Designing a minibinder against Holliday junction resolvase

Target sequence: MAMRGYYGEKRRINEMRKAGWIGFRLTGTVGDLSYGADVVFLRRNPFNGEIEVRIEQIKFTSKDVYYFDKRARSEWKRLRKLSEKLKIPCYFVVYFKNKGKVVLKVNGEPPKSVRL

Starting binder sequence: MSEDDELSDEALKRLISMLKDILAEILRALYENGDFLSKEESKALISEVAERVLKRHGINASVDEIFDKDFGDAALAYYKREREKYKRRREKQ

The two are predicted to dock like this:
């Protein structure tokens, strides 16, 4: 359905808000600042007062398994580059309809697939 | 294209800097004024601060085009939690 990715993003934002983060989606092109459907989370670090940034790519599937196809692998590699260059934690989050989610910290190579 | 990596890197640094500034400046503005503002006034202040930061970073887009429509409510709720933490630290010192 057209709302599948959007629904997963809103669900994740609500969950992370309860965990003390402000979350919002970066959409469209803003000059050369566009990152597609990435979701950004911010919070103030309670120990040093600095602002922490966390970036997530969020997927939603009705299947029992999520396969990292060519597009997903490309998105993983982009987030890995962000994480390495900017020292910002990045995650790939997959929601399985009516079940749960898998949260993958982005480093190294993506798995071929994930399931609950 | 390989040059996208260099432009993306500089753009990414600007994006991260802008995002950090937005939260930091919103918290500062609300800390200075928030006890005297209604909910509607606080959300307007949040929008004003965010627009100012966007313009300062050269971003020709509105807050509503970039951020979730719930951003104002989320930022205000976040400020209230941070205000409580700040009050507790002051009482300990």

Every structure and outcome described here was predicted by computation, and none was measured.

The first candidate carried L19→I and E82→K. In the starting binder, which served as the reference, L19 in helix 1 rested on target F24, V40 and L42, while E82 only grazed target R44. Predicted affinity fell sharply. No reliable bound arrangement emerged. Isoleucine branches closer to the backbone than leucine and may have fitted poorly, but the charge reversal could also have contributed.

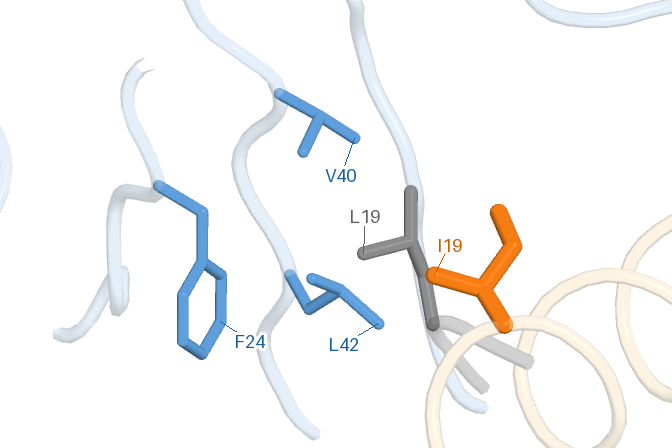
L19→I beside target F24, V40 and L42, with the old side chain gray, the new one orange and target residues blue. Only one of the repeated predictions is pictured each time, with dashes for its possible hydrogen bonds; the text counts only contacts that most of the models share.

The second candidate paired L19→F, at the same hydrophobic contact, with D70→N, in a loop residue that brushed target K10. Computed binding went far down. F19 kept the leucine's partners and reached target L26, but the binder shifted and its I66 left target V30. The larger ring may have displaced the helix, although its effect was not separated from the loss of charge.

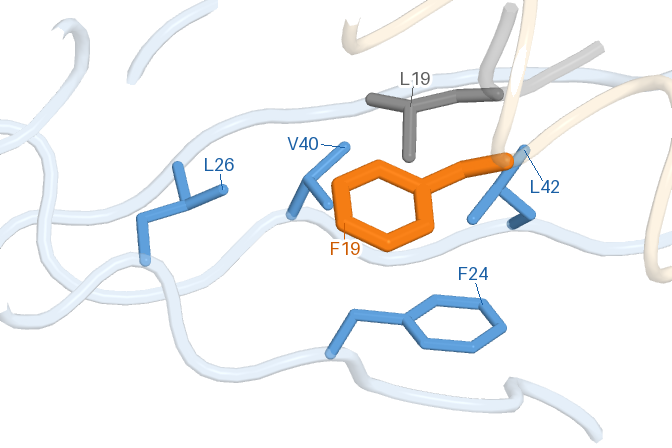
L19→F with target F24, L26, V40 and L42.

Next came R81→Q and Y86→M in helix 3. R81 had lightly touched target R17 and G20, and Y86 had no lasting target contact. The pair was predicted to improve binding and became the reference. Q81 hydrogen-bonded to the backbone of target R17, while M86 made no stable contact. Removing a positive charge beside a target arginine plausibly helped, though neither mutation was tested alone.

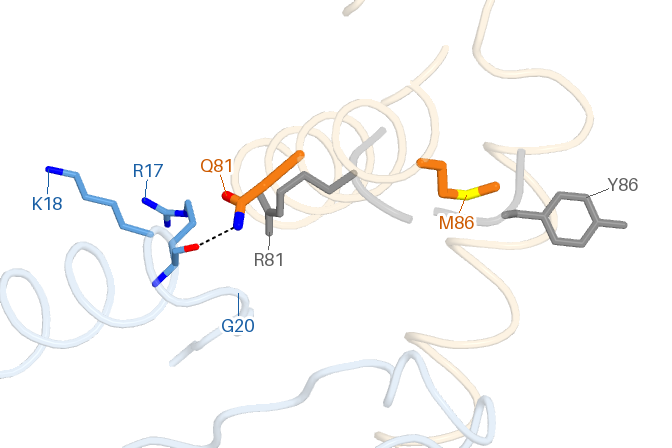
R81→Q and Y86→M, with target R17, K18 and G20.

K20→L and F67→L were then tried together. Binder K20 lay against target I51 and V53, and the loop residue F67 against target F24 and L26. The combination was predicted to be very harmful, and the model found no dependable placement for the binder. Losing the aromatic ring may have loosened the loop's hold, or leucine may have suited position 20 poorly.

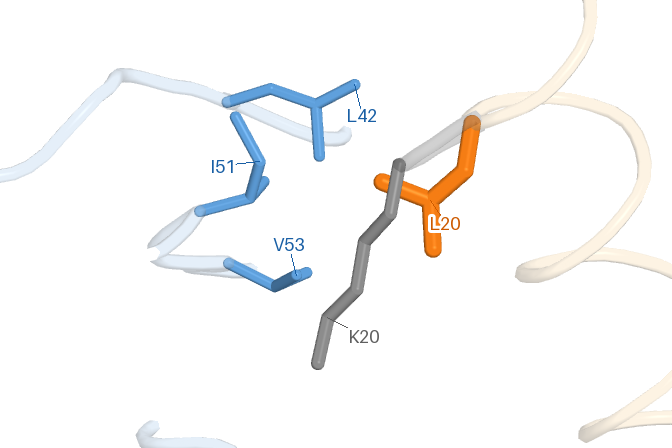
K20→L with target L42, I51 and V53.

The fifth candidate combined S8→D, at a position without a regular partner, with A24→M, where alanine touched target I51. Predicted affinity stayed about level, and the reference was retained. D8 met target V30, S34 and Y35, hydrogen-bonding to S34, and M24 remained on I51. Binder L15, L19 and L23 lost some hydrophobic contact, perhaps offsetting the gains.

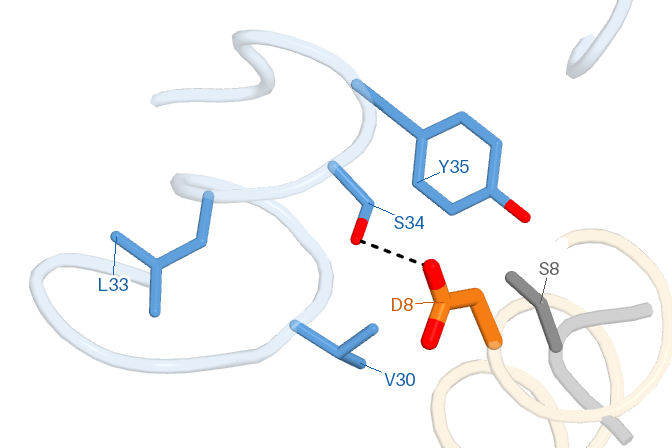
S8→D with target V30, L33, S34 and Y35.

L15→M and K20→V altered binder residues that touched target L26 and target I51 and V53, respectively. These mutations were predicted to impair binding. M15 added target V30, but V20 no longer reached V53, and binder L19 lost target L42. Valine was possibly too short for this site, although the methionine may share responsibility.

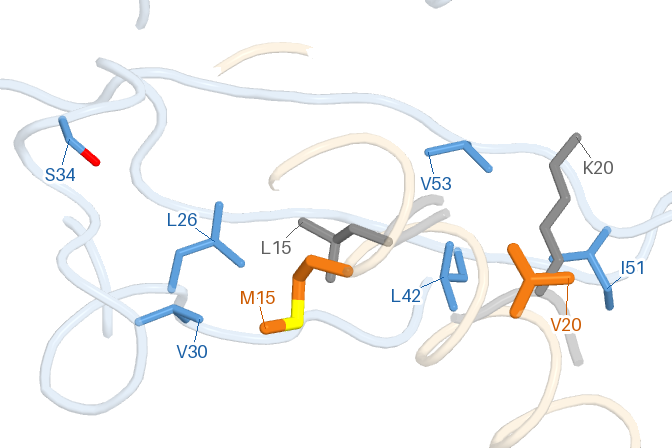
L15→M and K20→V with target L26, V30, S34, L42, I51 and V53.

L19→I returned alongside Y78→D. In the reference, L19 contacted target F24, L26 and L42, while Y78 covered target G20, W21, I22 and R43 and hydrogen-bonded to the backbone of R44. Computed binding dropped steeply, with no trustworthy complex. Aspartate could hardly replace the tyrosine's broad surface, but the earlier candidate with I19 had fared similarly, so either mutation might have been enough.

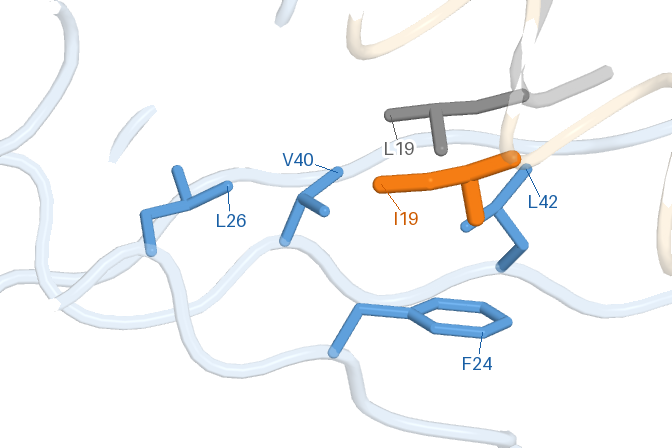
L19→I with target F24, L26, V40 and L42.

The eighth candidate introduced K20→I, where lysine lay on target I51 and V53, and A75→M, where alanine scarcely reached target I22. Predicted affinity rose, and both mutations entered the reference. I20 kept the lysine's partners and added target L42, while M75 settled against I22. Both offered more nonpolar surface to hydrophobic strand residues. Hydrophobicity at position 20 was no guarantee, however, given the leucine and valine candidates. Side-chain shape or the accompanying mutations could explain the difference.

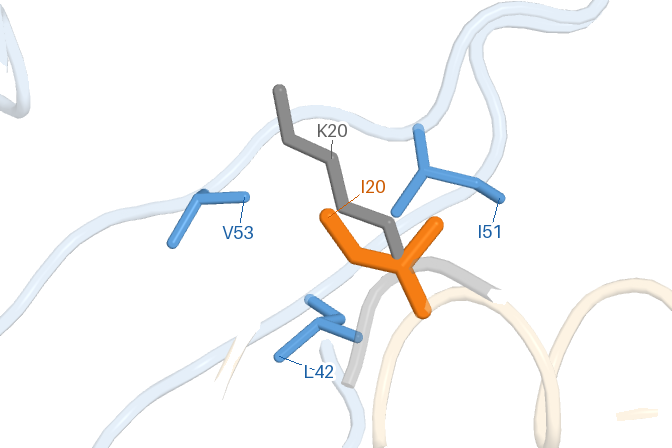
K20→I with target L42, I51 and V53.

L15→Y was made alone, replacing a leucine that now touched target T29. It was predicted to be helpful and was carried forward. Y15 lay against target L26, as did binder L12, and binder D9 gained a salt bridge to target R78 and contact with L82, while hydrogen bonds to target S34 and Y35 disappeared. The ring probably seated helix 1 more favorably against the target's hydrophobic surface.

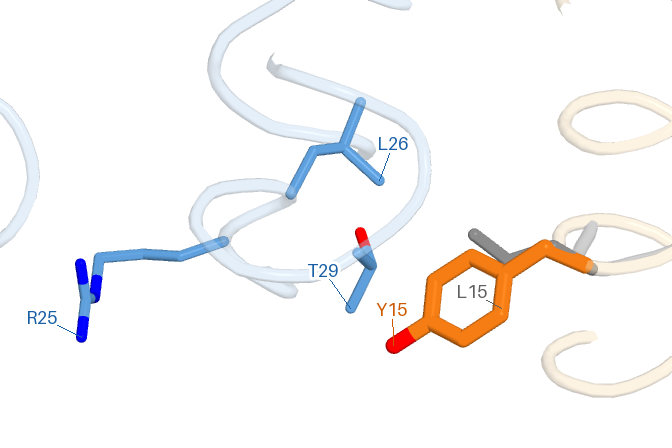
L15→Y with target R25, L26 and T29.

L7→K changed a helix 1 residue with no consistent target contact. The mutation was predicted to be harmless, but offered no clear gain and was not kept. K7 found no partner either, which probably explains the tolerance.

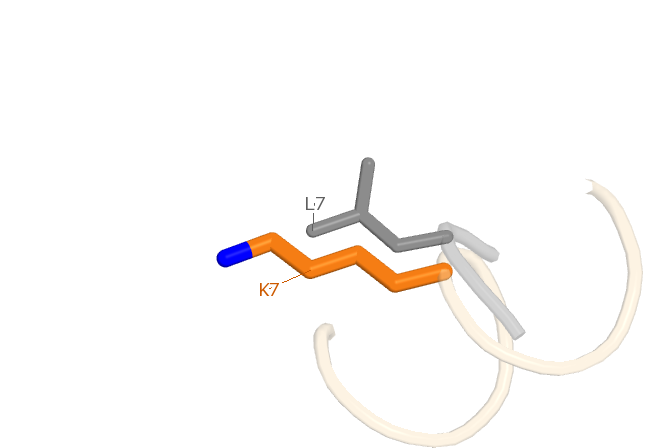
L7→K, with no target residue near enough to be drawn.

Another candidate joined L19→F to L27→A. Binder L19 sat on target F24 and V40, and L27 leaned against target R44. Predicted affinity fell by a wide margin. F19 again added target L26, but A27 lost hold of R44, and binder D9 left target R78 and L82. Every candidate that replaced L19 had suffered a large predicted loss, suggesting a close fit for leucine, though each carried a second mutation.

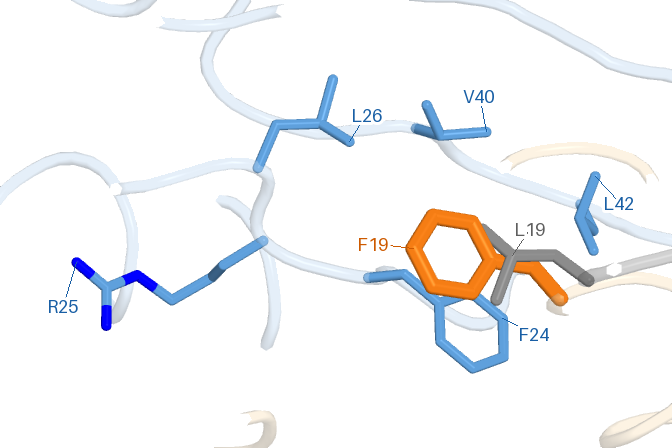
L19→F with target F24, R25, L26, V40 and L42.

D9→E and A74→D followed. Binder D9 formed salt bridges with target R78 and K85 and touched L82, whereas A74 only skimmed target R17 and I22. Computed binding hardly moved, so the reference stood. E9 gave up the salt bridges and lay against target Y35 and K85, while D74 formed new ones with target K10 and R17. Such charge pairs may be worth little when water competes for them.

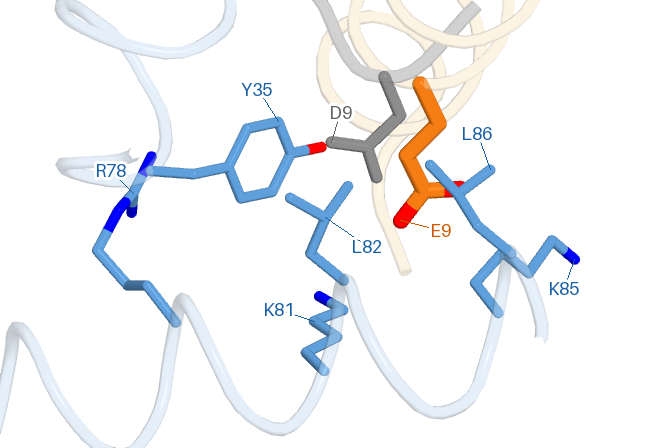
D9→E with target Y35, R78, K81, L82, K85 and L86.

The thirteenth candidate contained D5→S and Y78→W. D5 had marginal contact with target Y35 and R78, while Y78 lay across target G20, W21 and I22 and hydrogen-bonded to the R44 backbone. The pair was predicted to impair binding severely. S5 had no stable partner, and W78 kept G20 and I22 but lost W21 and the hydrogen bond. Like aspartate, tryptophan lacks the hydroxyl at the tip of tyrosine's ring. That is a likely cause, though neither replacement was isolated.

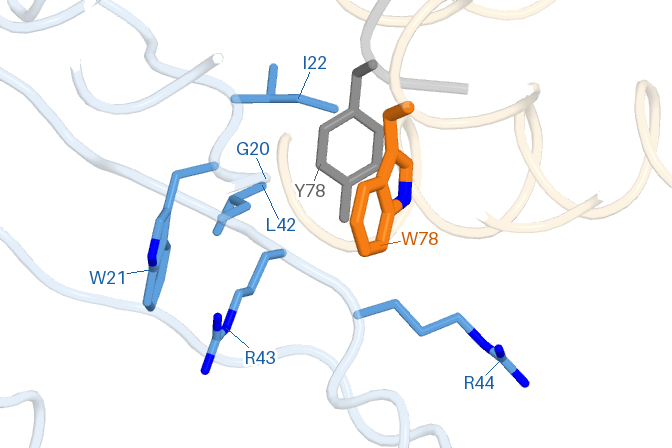
Y78→W with target G20, W21, I22, L42, R43 and R44.

L27→E and Q81→Y replaced the leucine beside target R44 and the glutamine bonded to the backbone of target R17. Predicted affinity was essentially unchanged, and neither was adopted. E27 formed a salt bridge with R44, and Y81 traded the hydrogen bond for contact with target A19 and G20. Each position seemed able to exchange one kind of interaction for another.

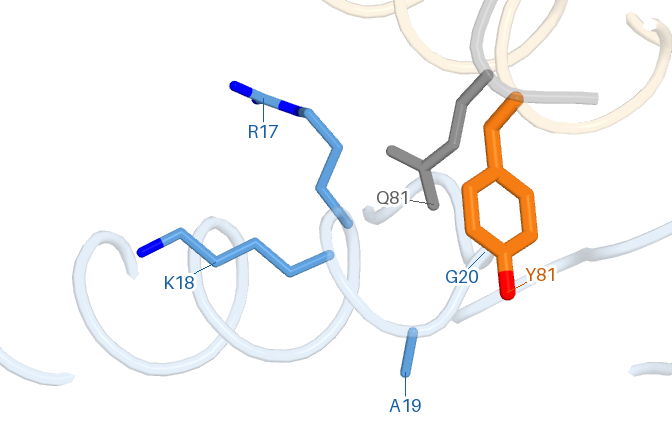
Q81→Y with target R17, K18, A19 and G20.

D9→E was then tested by itself, again replacing the aspartate paired with target R78 and K85. It was predicted to be neutral, leaving the reference in place. E9 lost both salt bridges but hydrogen-bonded to target Y35 and still touched K85. Those bridges therefore appeared replaceable even without D74.

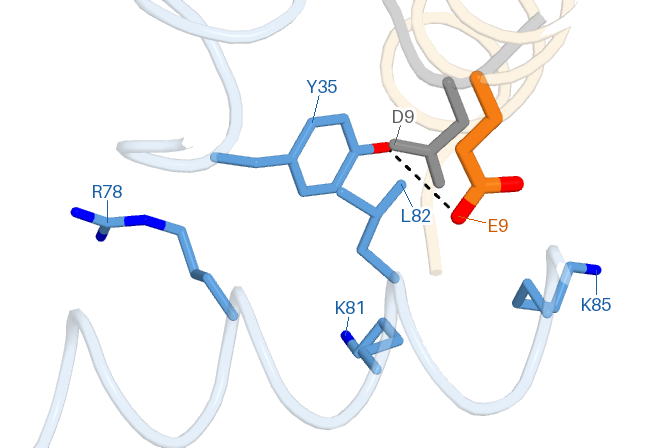
D9→E with target Y35, R78, K81, L82 and K85.

A74→Q lengthened the binder side chain that just reached target R17 and I22. Computed binding went neither clearly up nor down, and the alanine stayed. Q74 hydrogen-bonded to target N14 and R17, but these bonds may only have repaid the cost of shedding water and fixing a flexible side chain.

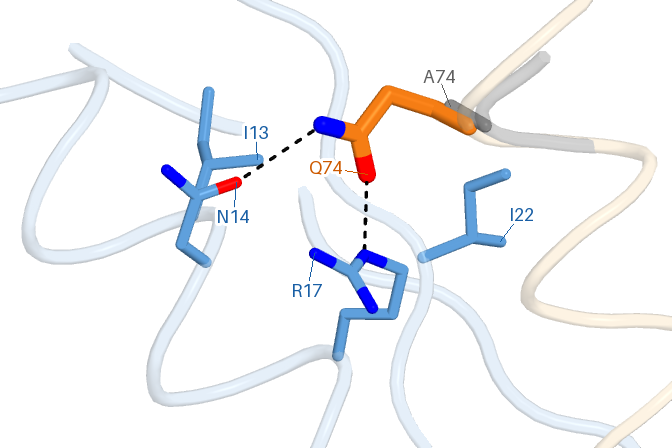
A74→Q with target I13, N14, R17 and I22.

D68→E was combined with A74→D. The binder's loop residue D68 formed a salt bridge with target R25, and A74 had its faint contact with target R17 and I22. The pair was predicted to be harmless without being helpful, and was set aside. E68 bridged to both target K10 and R25, while D74 made only glancing contacts. Once again, extra charge pairing seemed to add little.

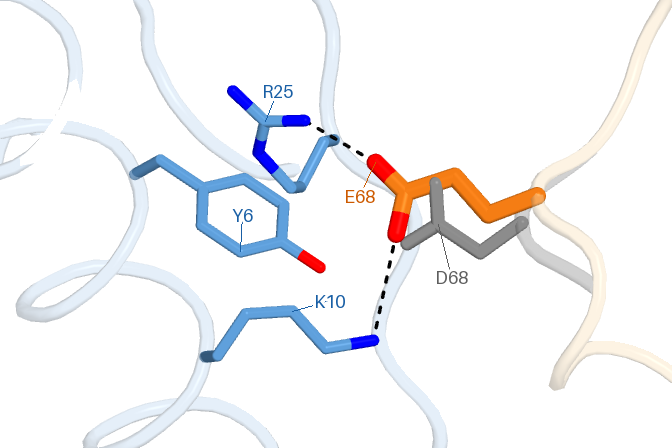
D68→E with target Y6, K10 and R25.

The best design overall was the reference established by L15→Y, which also carried K20→I, A75→M, R81→Q and Y86→M. Its predicted binding was far better than that of the starting binder, and its interface was modelled with confidence.

Final binder sequence: MSEDDELSDEALKRYISMLIDILAEILRALYENGDFLSKEESKALISEVAERVLKRHGINASVDEIFDKDFGDAMLAYYKQEREKMKRRREKQ

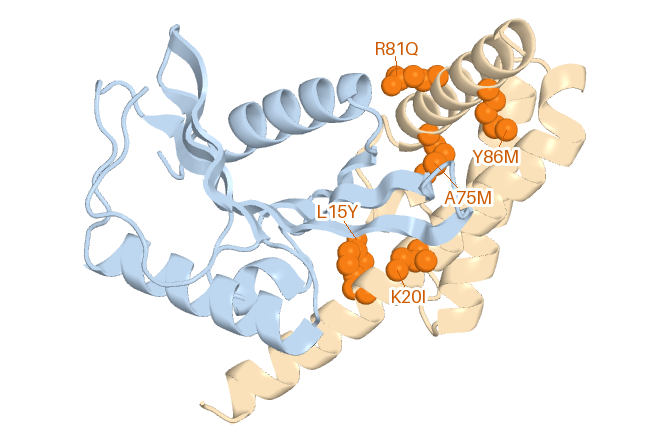
The final complex, with the target pale blue, the binder pale orange and side chains that differ from the start as orange spheres.

The predictions favored close hydrophobic coverage of the target's strands and nearby surface. In binder helix 1, that meant tyrosine at 15 on target L26, leucine at 19 on F24 and V40, and isoleucine at 20 on L42, I51 and V53. The nonpolar binder residues L12, I16, L23 and F71 extended this surface but were never varied. Elsewhere, the favored binder had phenylalanine at 67 on target F24, methionine at 75 on I22, tyrosine at 78 reaching the R44 backbone, and an uncharged residue at 81 near R17. Of these preferences, only Y15 was established by a single mutation.

The predictions argued against isoleucine or phenylalanine at binder position 19, replacing Y78, shrinking F67 or L27, and leucine or valine at 20, although all this evidence came from paired mutations. Acidic binder residues at 9, 68 and 70 complemented the target's lysines and arginines, but further salt bridges and hydrogen bonds around the edge generally left predicted affinity where it was.